Client: A loop glutamate on protease YoaZ, from Bacillota, sits ringed by arginines from my 90-residue minibinder.

The target is: MKEILIFISNEYADWEIGYIGAEIRKTNKYKISTVAINKEVIISMGGLNVNPTYCIDEVLNKNIENFQMLILCGGESWKKEKYENQSVKKLVDMFKENNKPISTICDATTFLAFNGYLNQIEHTGNSVEYMISTCPNYTGKNNYIEQQCVRTDYFITANGTATLEFSREIMKSLELKTEEEIYNWYKFNKNGFYSE

The starting binder is: MEKTPEEKQEELKKKLIKRAKRNYLDVKREEDIREVRGYLLRLLRLMQLVFFGDSDEAVEEMREILRKMSKEEMKEMYEIAFKEVMKLEN

Predicted complex (target, then binder):
């Protein structure tokens, strides 16, 4: 069973991966695994204690074909120092160079912009202005799309308010359900009423 | 082996057809004007690339035009563009 790998760090935003983590696990098609810079306990923004499955170095020594997708969770820990983190870059490069899809939300998307991954692909983020001001090597302004979540062949990018849209596009990429089933799931969770 | 210009162009046309079809129902059902604008911009940019080549100036003009359109006008434009793109399908 291939793994969906979710990168987390201290102060990761619980809600950004809650829907998609549960939906993936319900299918029994993929195993959910977490990765962090170190094998230390991670404390989420919601105060949950999480033991990562792997540290990055362990993942870098594994067969890339064990993994189907990399998901980078956002959160308040993303700062300039973390945008420059070489281990996280190596992790992203491992997936990118092997044509494995990469999904990012909130400031995890800013990490992609900071490191030049978005310069030649359609994407979104928290705002184009924030990317320009924060990311000195970002040249992707003309590829920025003012949607909550943008999916390309190998990248899914989302703003920090777009948990449902992020989950929707990941479900489409992984083919977890039919397109109509995914639409019905999305409308149900967006509207918030049990009915008809 | 490097693809010929003709092979690259054929791949772009296939990509355009796929994008138009993939998003067709989503655009019709979308209620947020910003999301509709995004779907339309992505289709028009790919049409620009396929038929006229890459142009940052053309893309910026598209953004300005679309910002002035209503949601209903943009959905109608998507329908028109969709029909033109479907003419490429053999």
């Amino acid at each position: 069973m291939k793994e969906i790998l979710i990168f987390i760090s201290n102060e990761y935003a619980d809600w950004e991966i809650g829907y998609i983590g549960a939906e993936i696990r319900k299918t029994n098609k993929y195993k959910i695994s977490t990765v962090a810079i170190n094998k230390e306990v991670i404390i989420s923004m919601g105060g949950l204690n999480v033991n990562p499955t792997y540290c990055i170095d362990e993942v870098l020594n594994k067969n890339i074909e064990n993994f189907q997708m990399l998901i980078l969770c956002g959160g308040e820990s993303w700062k300039k120092e973390k945008y420059e983190n070489q281990s996280v870059k190596k992790l992203v490069d491992m997936f990118k160079e092997n044509n494995k899809p990469i999904s990012t939300i909130c400031d995890a998307t800013t990490f992609l912009a900071f490191n030049g991954y978005l310069n030649q692909i359609e994407h979104t983020g928290n705002s184009v202005e924030y990317m320009i001001s924060t990311c000195p090597n970002y040249t992707g302004k003309n590829n920025y799309i003012e949607q909550q979540c943008v999916r390309t062949d190998y990248f899914i990018t989302a703003n920090g308010t777009a948990t449902l849209e992020f989950s929707r596009e990941i479900m489409k990429s992984l083919e977890l359900k039919t397109e109509e089933e995914i639409y019905n799931w999305y409308k149900f969770n967006k509207n918030g009423f049990y009915s008809e | 082996m490097e693809k010929t210009p003709e092979e690259k162009q054929e791949e772009l046309k296939k990509k355009l057809i796929k994008r138009a079809k993939r998003n067709y129902l989503d655009v019709k059902r979308e209620e947020d004007i910003r999301e509709v604008r995004g779907y339309l911009l992505r289709l028009l940019r790919l049409m620009q690339l396929v038929f006229f080549g890459d142009s940052d100036e053309a893309v910026e003009e598209m953004r300005e035009i679309l910002r002035k359109m209503s949601k209903e006008e943009m959905k109608e434009m998507y329908e028109i563009a969709f029909k033109e793109v479907m003419k490429l399908e053999n």

Consultant: That is the target's Glu122; every residue we discuss above 100 is the target's, and the rest are the binder's. All structures and outcomes here are computed predictions, untested by experiment.

Client: Characterise the predicted effect of Arg34→Asn with Arg42→Gln, both in helix 2. Arg34 grazes Glu146 and Gln147; Arg42 pairs with Glu122, rests on Ile145 and hydrogen-bonds to Arg151's backbone.

Consultant: Favourable: predicted binding improves, and this mutant becomes the baseline for further mutations. Asn34 stays peripheral, while Gln42 keeps Ile145 and hydrogen-bonds to Gln147. Glu122 loses Arg45 but gains Lys15. Less crowding of positive charge may help, though neither mutation is isolated.

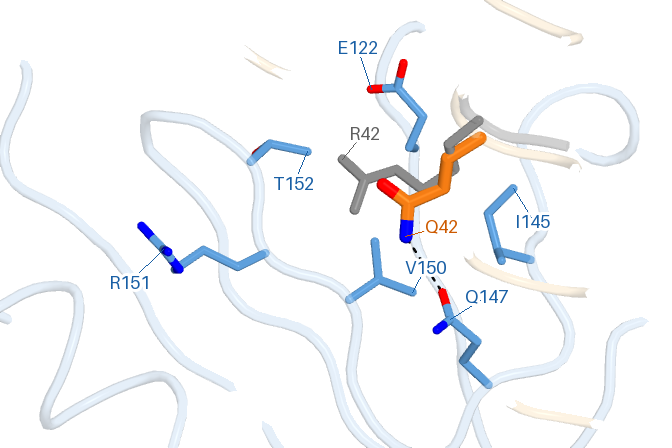
Arg42→Gln, with the old side chain gray, the new one orange, and target residues including Glu122, Ile145 and Gln147 blue. The close-ups each come from a single predicted structure, whose polar contacts are dashed; some don't hold up in repeat predictions, and the text doesn't count them.

Client: Report the expected outcome of Arg22→Lys with Gly38→Asn. In helix 1, Arg22 lies against Arg151 and bonds to its backbone; in helix 2, Gly38 skims Ile145 and Gln147.

Consultant: Likely severely impaired. No reliable bound arrangement emerges, so contacts cannot explain it. Possibly position 38 lacks room for a side chain.

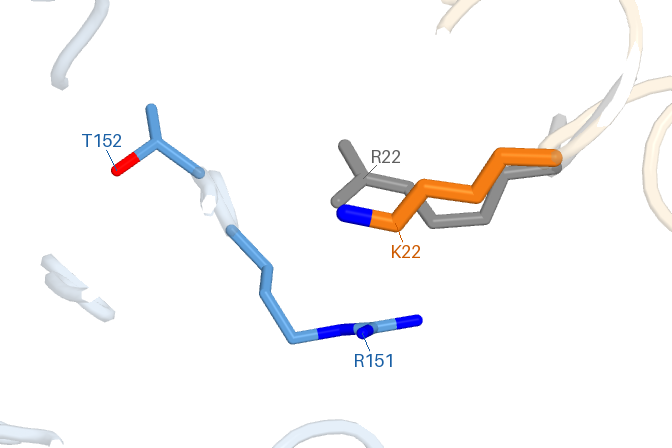
Arg22→Lys beside target Arg151 and Thr152.

Client: Is Glu35→Asp with Asp54→Glu likely to strengthen binding? Helix 2's Glu35 hydrogen-bonds to Gln147 and Gln148's backbone; Asp54, in a loop, brushes Asn142.

Consultant: No, it is predicted to weaken it greatly. Asp35 retains Gln148 but loses the Gln147 hydrogen bonds, perhaps for lack of reach. Glu54 makes no lasting contact.

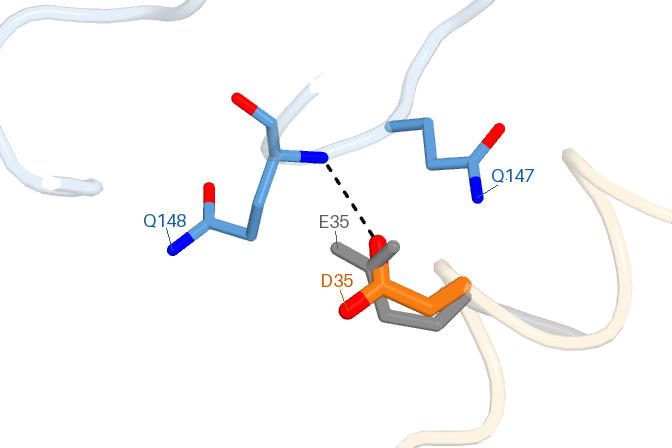
Glu35→Asp beside target Gln147 and Gln148.

Client: Should Arg22→Glu with Asp26→Ala bind worse than the baseline? Arg22 holds Arg151, and Asp26, a turn along, forms a salt bridge with Lys172 near like-charged Glu169.

Consultant: No, predicted binding is about the same, so the baseline stays. Glu22 sits near like-charged Asp153, Ala26 disengages, and Arg19 settles against Thr152. Both old residues mix attraction with repulsion, which may make them replaceable.

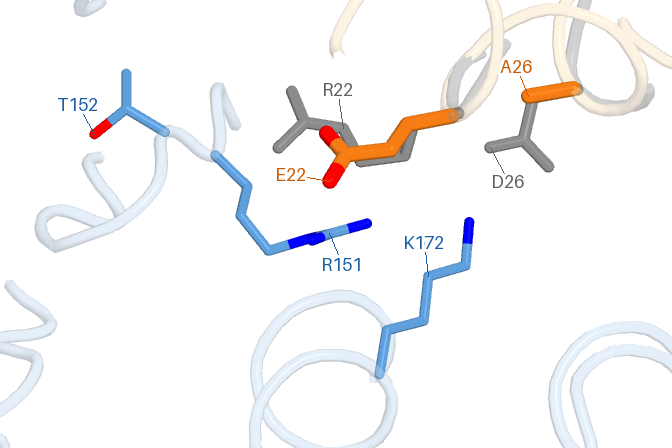
Arg22→Glu and Asp26→Ala with target Arg151, Thr152 and Lys172.

Client: Does Arg19→Tyr with Arg22→Glu make the binder stickier? Helix 1's Arg19 pairs with Glu122, while Arg22 leans on Arg151.

Consultant: No, far less sticky in the prediction. Glu22 gains a salt bridge to Arg151, but Tyr19 finds no steady partner and Gln42 loses its Gln147 bond. Since the previous mutant tolerates Glu22, I suspect the missing charge at 19.

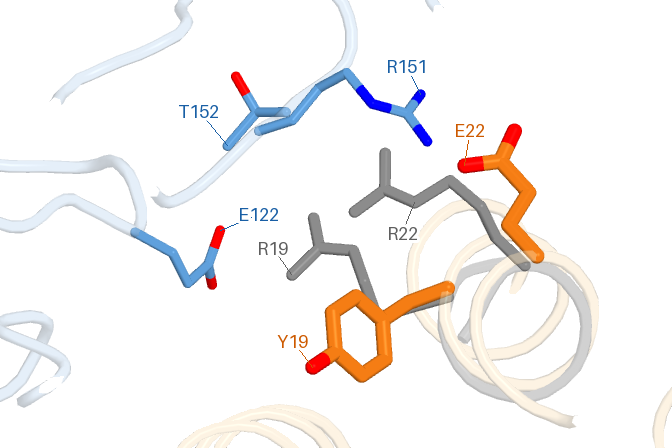
Arg19→Tyr and Arg22→Glu with target Glu122, Arg151 and Thr152.

Client: With Asn34→Gln and Tyr39→Gln in helix 2, would binding suffer? Both old residues lightly touch Gln147, Asn34 also Glu146, and Tyr39 also Arg168.

Consultant: Yes, modelled binding would suffer badly. Both glutamines remain marginal, so local contacts explain little. Elsewhere, the Lys15–Glu122 and Lys18–Asp153 salt bridges disappear, suggesting that helix 1 shifts.

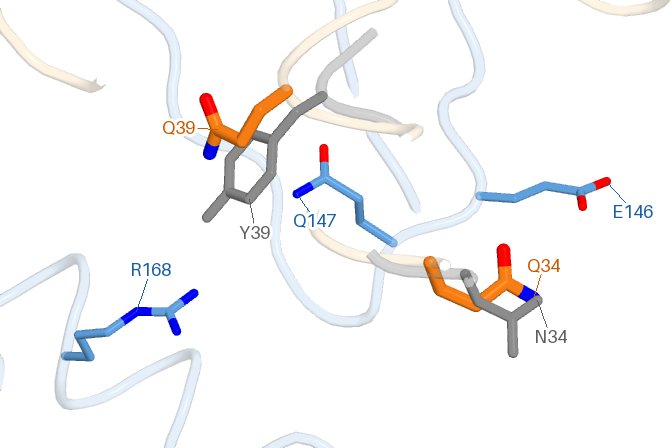
Asn34→Gln and Tyr39→Gln with target Glu146, Gln147 and Arg168.

Client: Characterise Asp56→Asn with Val59→Gly in helix 3. Asp56 hydrogen-bonds to Asn142, and Val59 rests against it.

Consultant: Unfavourable: predicted binding suffers. Asn56 keeps the bond, but Gly59 loses contact and Arg63 releases Lys141's backbone. Glycine removes packing and may loosen the helix.

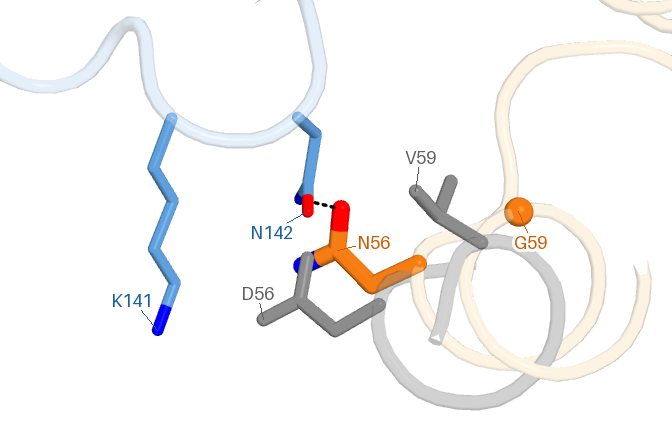
Asp56→Asn and Val59→Gly with target Lys141 and Asn142.

Client: What is expected of Glu35→Tyr with Leu41→Val? Glu35 bonds to Gln147 and Gln148; Leu41, on the same helix, covers Ile145.

Consultant: Likely impaired relative to the baseline. Tyr35 lies across Gln147, Gln148 and Glu165 and bonds to Cys149's backbone, but loses part of glutamate's hydrogen bonding. The shorter Val41 hardly reaches Ile145. Either loss could matter.

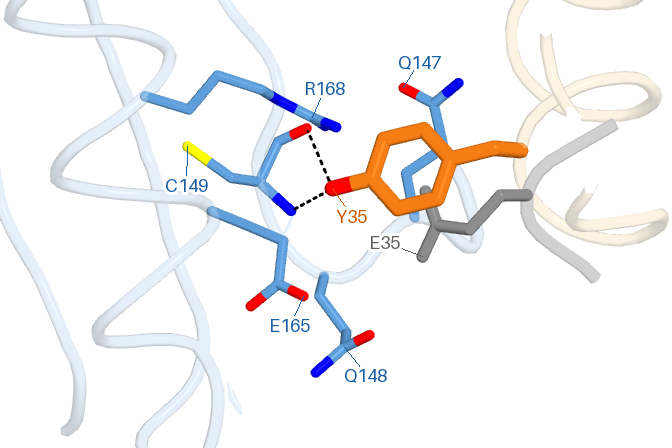
Glu35→Tyr among target Gln147, Gln148, Cys149 and Glu165.

Client: Is Glu35→Asp with Val59→Leu likely to strengthen binding? Glu35 grips Gln147 and Gln148, and Val59 meets Asn142.

Consultant: No, the prediction is weaker binding. Leu59 still meets Asn142, though Arg45 loses its bond to Asn143. Asp35 again gives up the Gln147 hydrogen bonds, suggesting that glutamate's length matters.

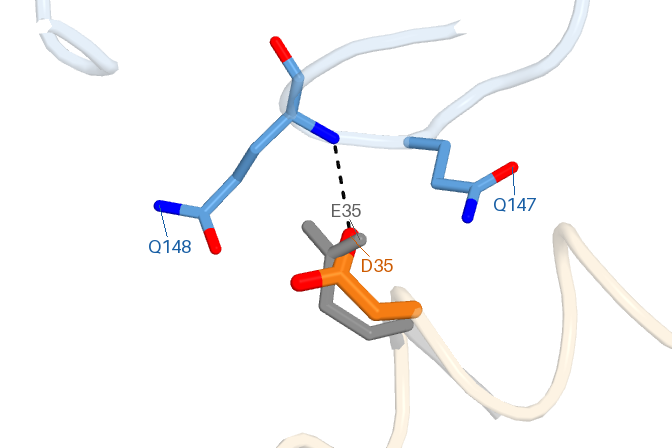
Glu35→Asp against target Gln147 and Gln148.

Client: Should the Arg29→Phe, Asp56→Ser mutant bind worse? Helix 1's Arg29 pairs with Glu180 and lies on Tyr183; Asp56 bonds to Asn142.

Consultant: Yes, it is computed to be far worse. Phe29 keeps Tyr183 but cannot form a salt bridge, and Ser56 only brushes Asn142. Salt bridges from Lys15, Lys18 and Glu31 also vanish. Losing Arg29 plausibly unsettles the interface, though it is not changed alone.

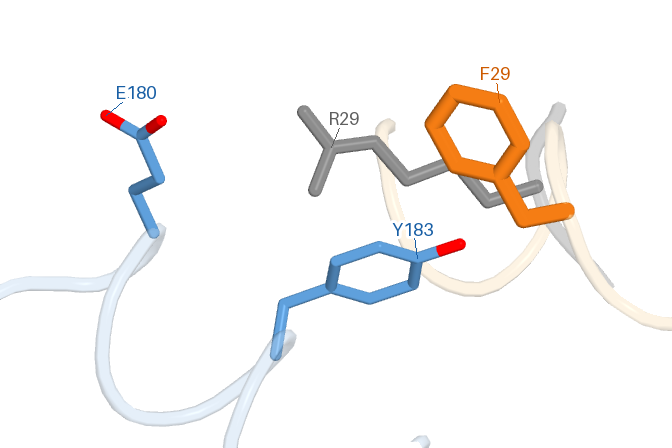
Arg29→Phe beside target Glu180 and Tyr183.

Client: Does Asp26→Ala with Asn34→Lys make it stickier? Asp26 pairs with Lys172; Asn34 skims Glu146 and Gln147.

Consultant: No, about equally sticky as modelled. Both new residues make only glancing contact, while Arg22 gains a salt bridge to Asp153, possibly offsetting the lost one.

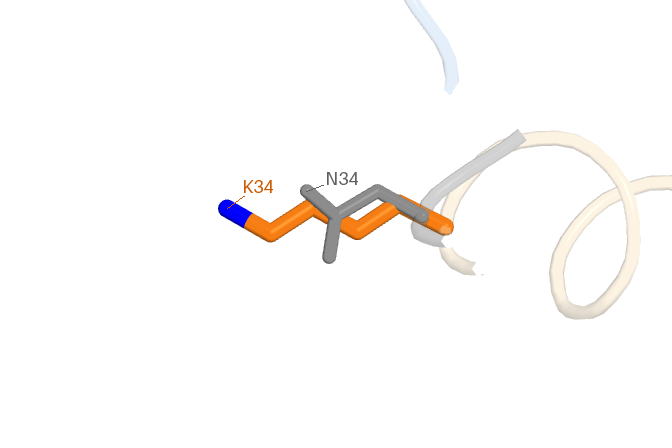
Asn34→Lys, with no target residue close enough to draw.

Client: Would binding suffer with Asp26→Ser and Asn34→Asp, starting from that same Lys172 bridge and light Glu146 and Gln147 contact?

Consultant: No, it is expected to hold steady. Ser26 hydrogen-bonds to Lys172, Asp34 stays peripheral, and Arg22 again pairs with Asp153. Position 26 apparently needs no charge.

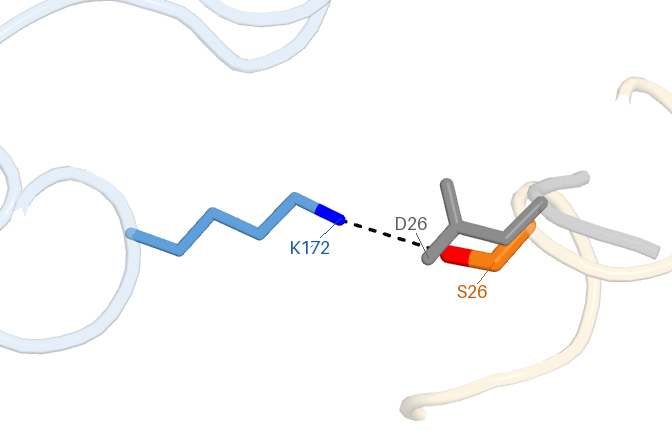
Asp26→Ser beside target Lys172.

Client: Characterise Arg29→Lys with Gln42→Met. Arg29 engages Glu180 and Tyr183; Gln42 engages Ile145 and Gln147.

Consultant: Unfavourable: computed binding suffers. Lys29 keeps Tyr183 but misses Glu180 despite its charge. Met42 nestles against Glu122 and Ile145, while Gln147 loses hydrogen bonds from position 42 and Glu35. Packing seems a poor substitute for these polar links.

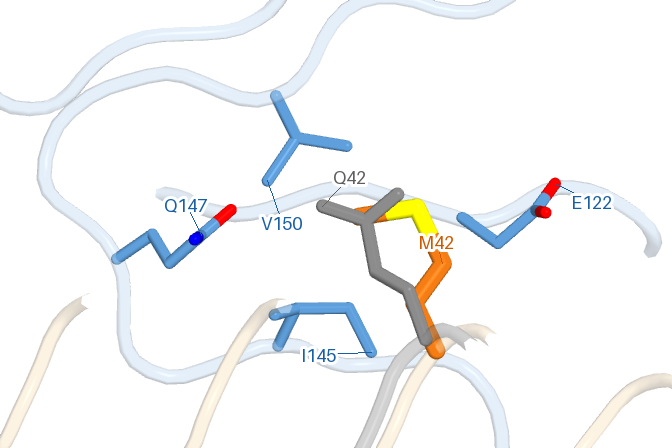
Gln42→Met among target Glu122, Ile145, Gln147 and Val150.

Client: Report the expected outcome of Asn34→Glu with Ala81→Leu. Asn34 grazes Glu146 and Gln147; helix 4's Ala81 has no stable target contact.

Consultant: Likely comparable to the baseline. Glu34 approaches like-charged Glu146 without evident cost, perhaps because it lies at the rim. Leu81 stays out of the interface.

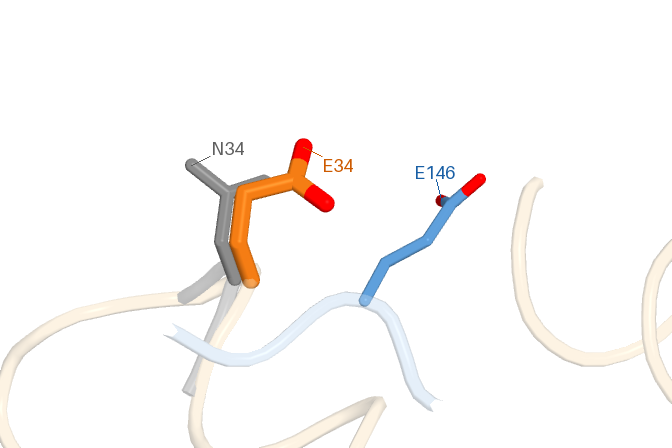
Asn34→Glu near target Glu146.

Client: Is Lys15→Arg with Asp56→Ser likely to strengthen binding? Helix 1's Lys15 pairs with Glu122, and Asp56 bonds to Asn142.

Consultant: Yes, predicted binding strengthens, and this becomes the baseline. Both new residues keep those partners. Arg22 adds Thr152's backbone and a salt bridge to Asp153, and Leu46 closes against Glu122. The binder may seat more snugly, though neither mutation earns sole credit.

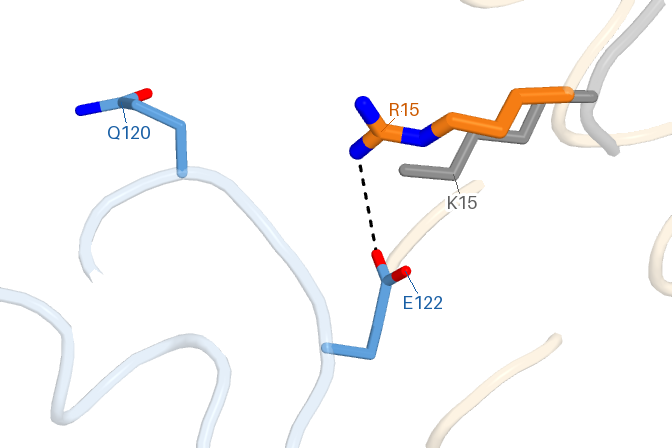
Lys15→Arg beside target Gln120 and Glu122.

Client: With Arg15→Lys and Arg63→Lys, would binding suffer? Arg15 pairs with Glu122; helix 3's Arg63 hydrogen-bonds to the backbones of Lys141 and Tyr144.

Consultant: Yes, predicted binding would suffer. Lys15 keeps its bridge, but Lys63 loses the backbone bonds, and the Arg22–Thr152 and Leu46–Glu122 contacts go. Arginine's branched tip can probably span carbonyls that lysine cannot, though the reversion at 15 may contribute.

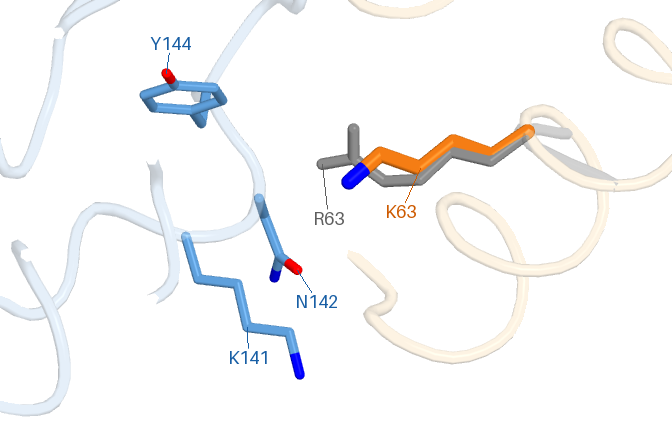
Arg63→Lys beside target Lys141, Asn142 and Tyr144.

Client: Which design comes out best overall?

Consultant: The predictions favor the one carrying Lys15→Arg, Arg34→Asn, Arg42→Gln and Asp56→Ser: MEKTPEEKQEELKKRLIKRAKRNYLDVKREEDINEVRGYLLQLLRLMQLVFFGDSSEAVEEMREILRKMSKEEMKEMYEIAFKEVMKLEN

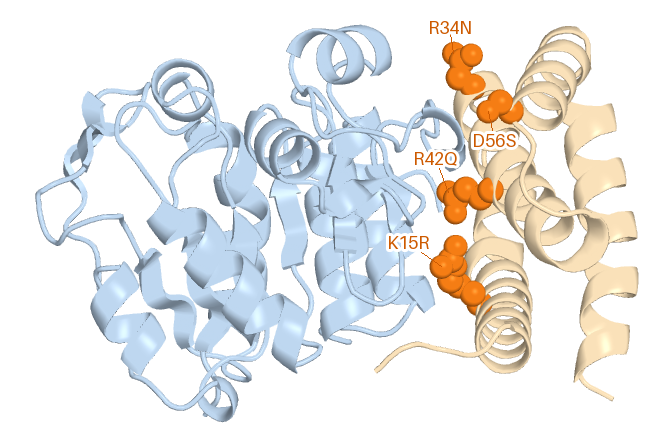
The final complex, with the target pale blue, the binder pale orange, and side chains differing from the start as orange spheres.

Client: What does this target want from a binder?

Consultant: The mutations come in pairs, so individual roles are inferred. On helix 1, the predictions favor positive side chains facing the target's acids: arginines at 15 and 19 for Glu122, Lys18 and Arg22 for Asp153, and Arg29 for Glu180 and neighbouring Tyr183.

On helix 2, they favor Glu35 and Gln42 hydrogen-bonding to Gln147, with Leu41 covering Ile145. On helix 3, they favor a small polar residue at 56 and a packing side chain at 59 against Asn142, plus Arg63 reaching the target's backbone.

Positions 26, 34 and 81 look tolerant. The predictions argue against lysine at 29 or 63, aromatics at 19, 29 or 35, shorter side chains at 35 or 41, methionine at 42 and glycine at 59. Gly38 and Tyr39 are best kept, since mutants changing them fare badly despite their light contacts.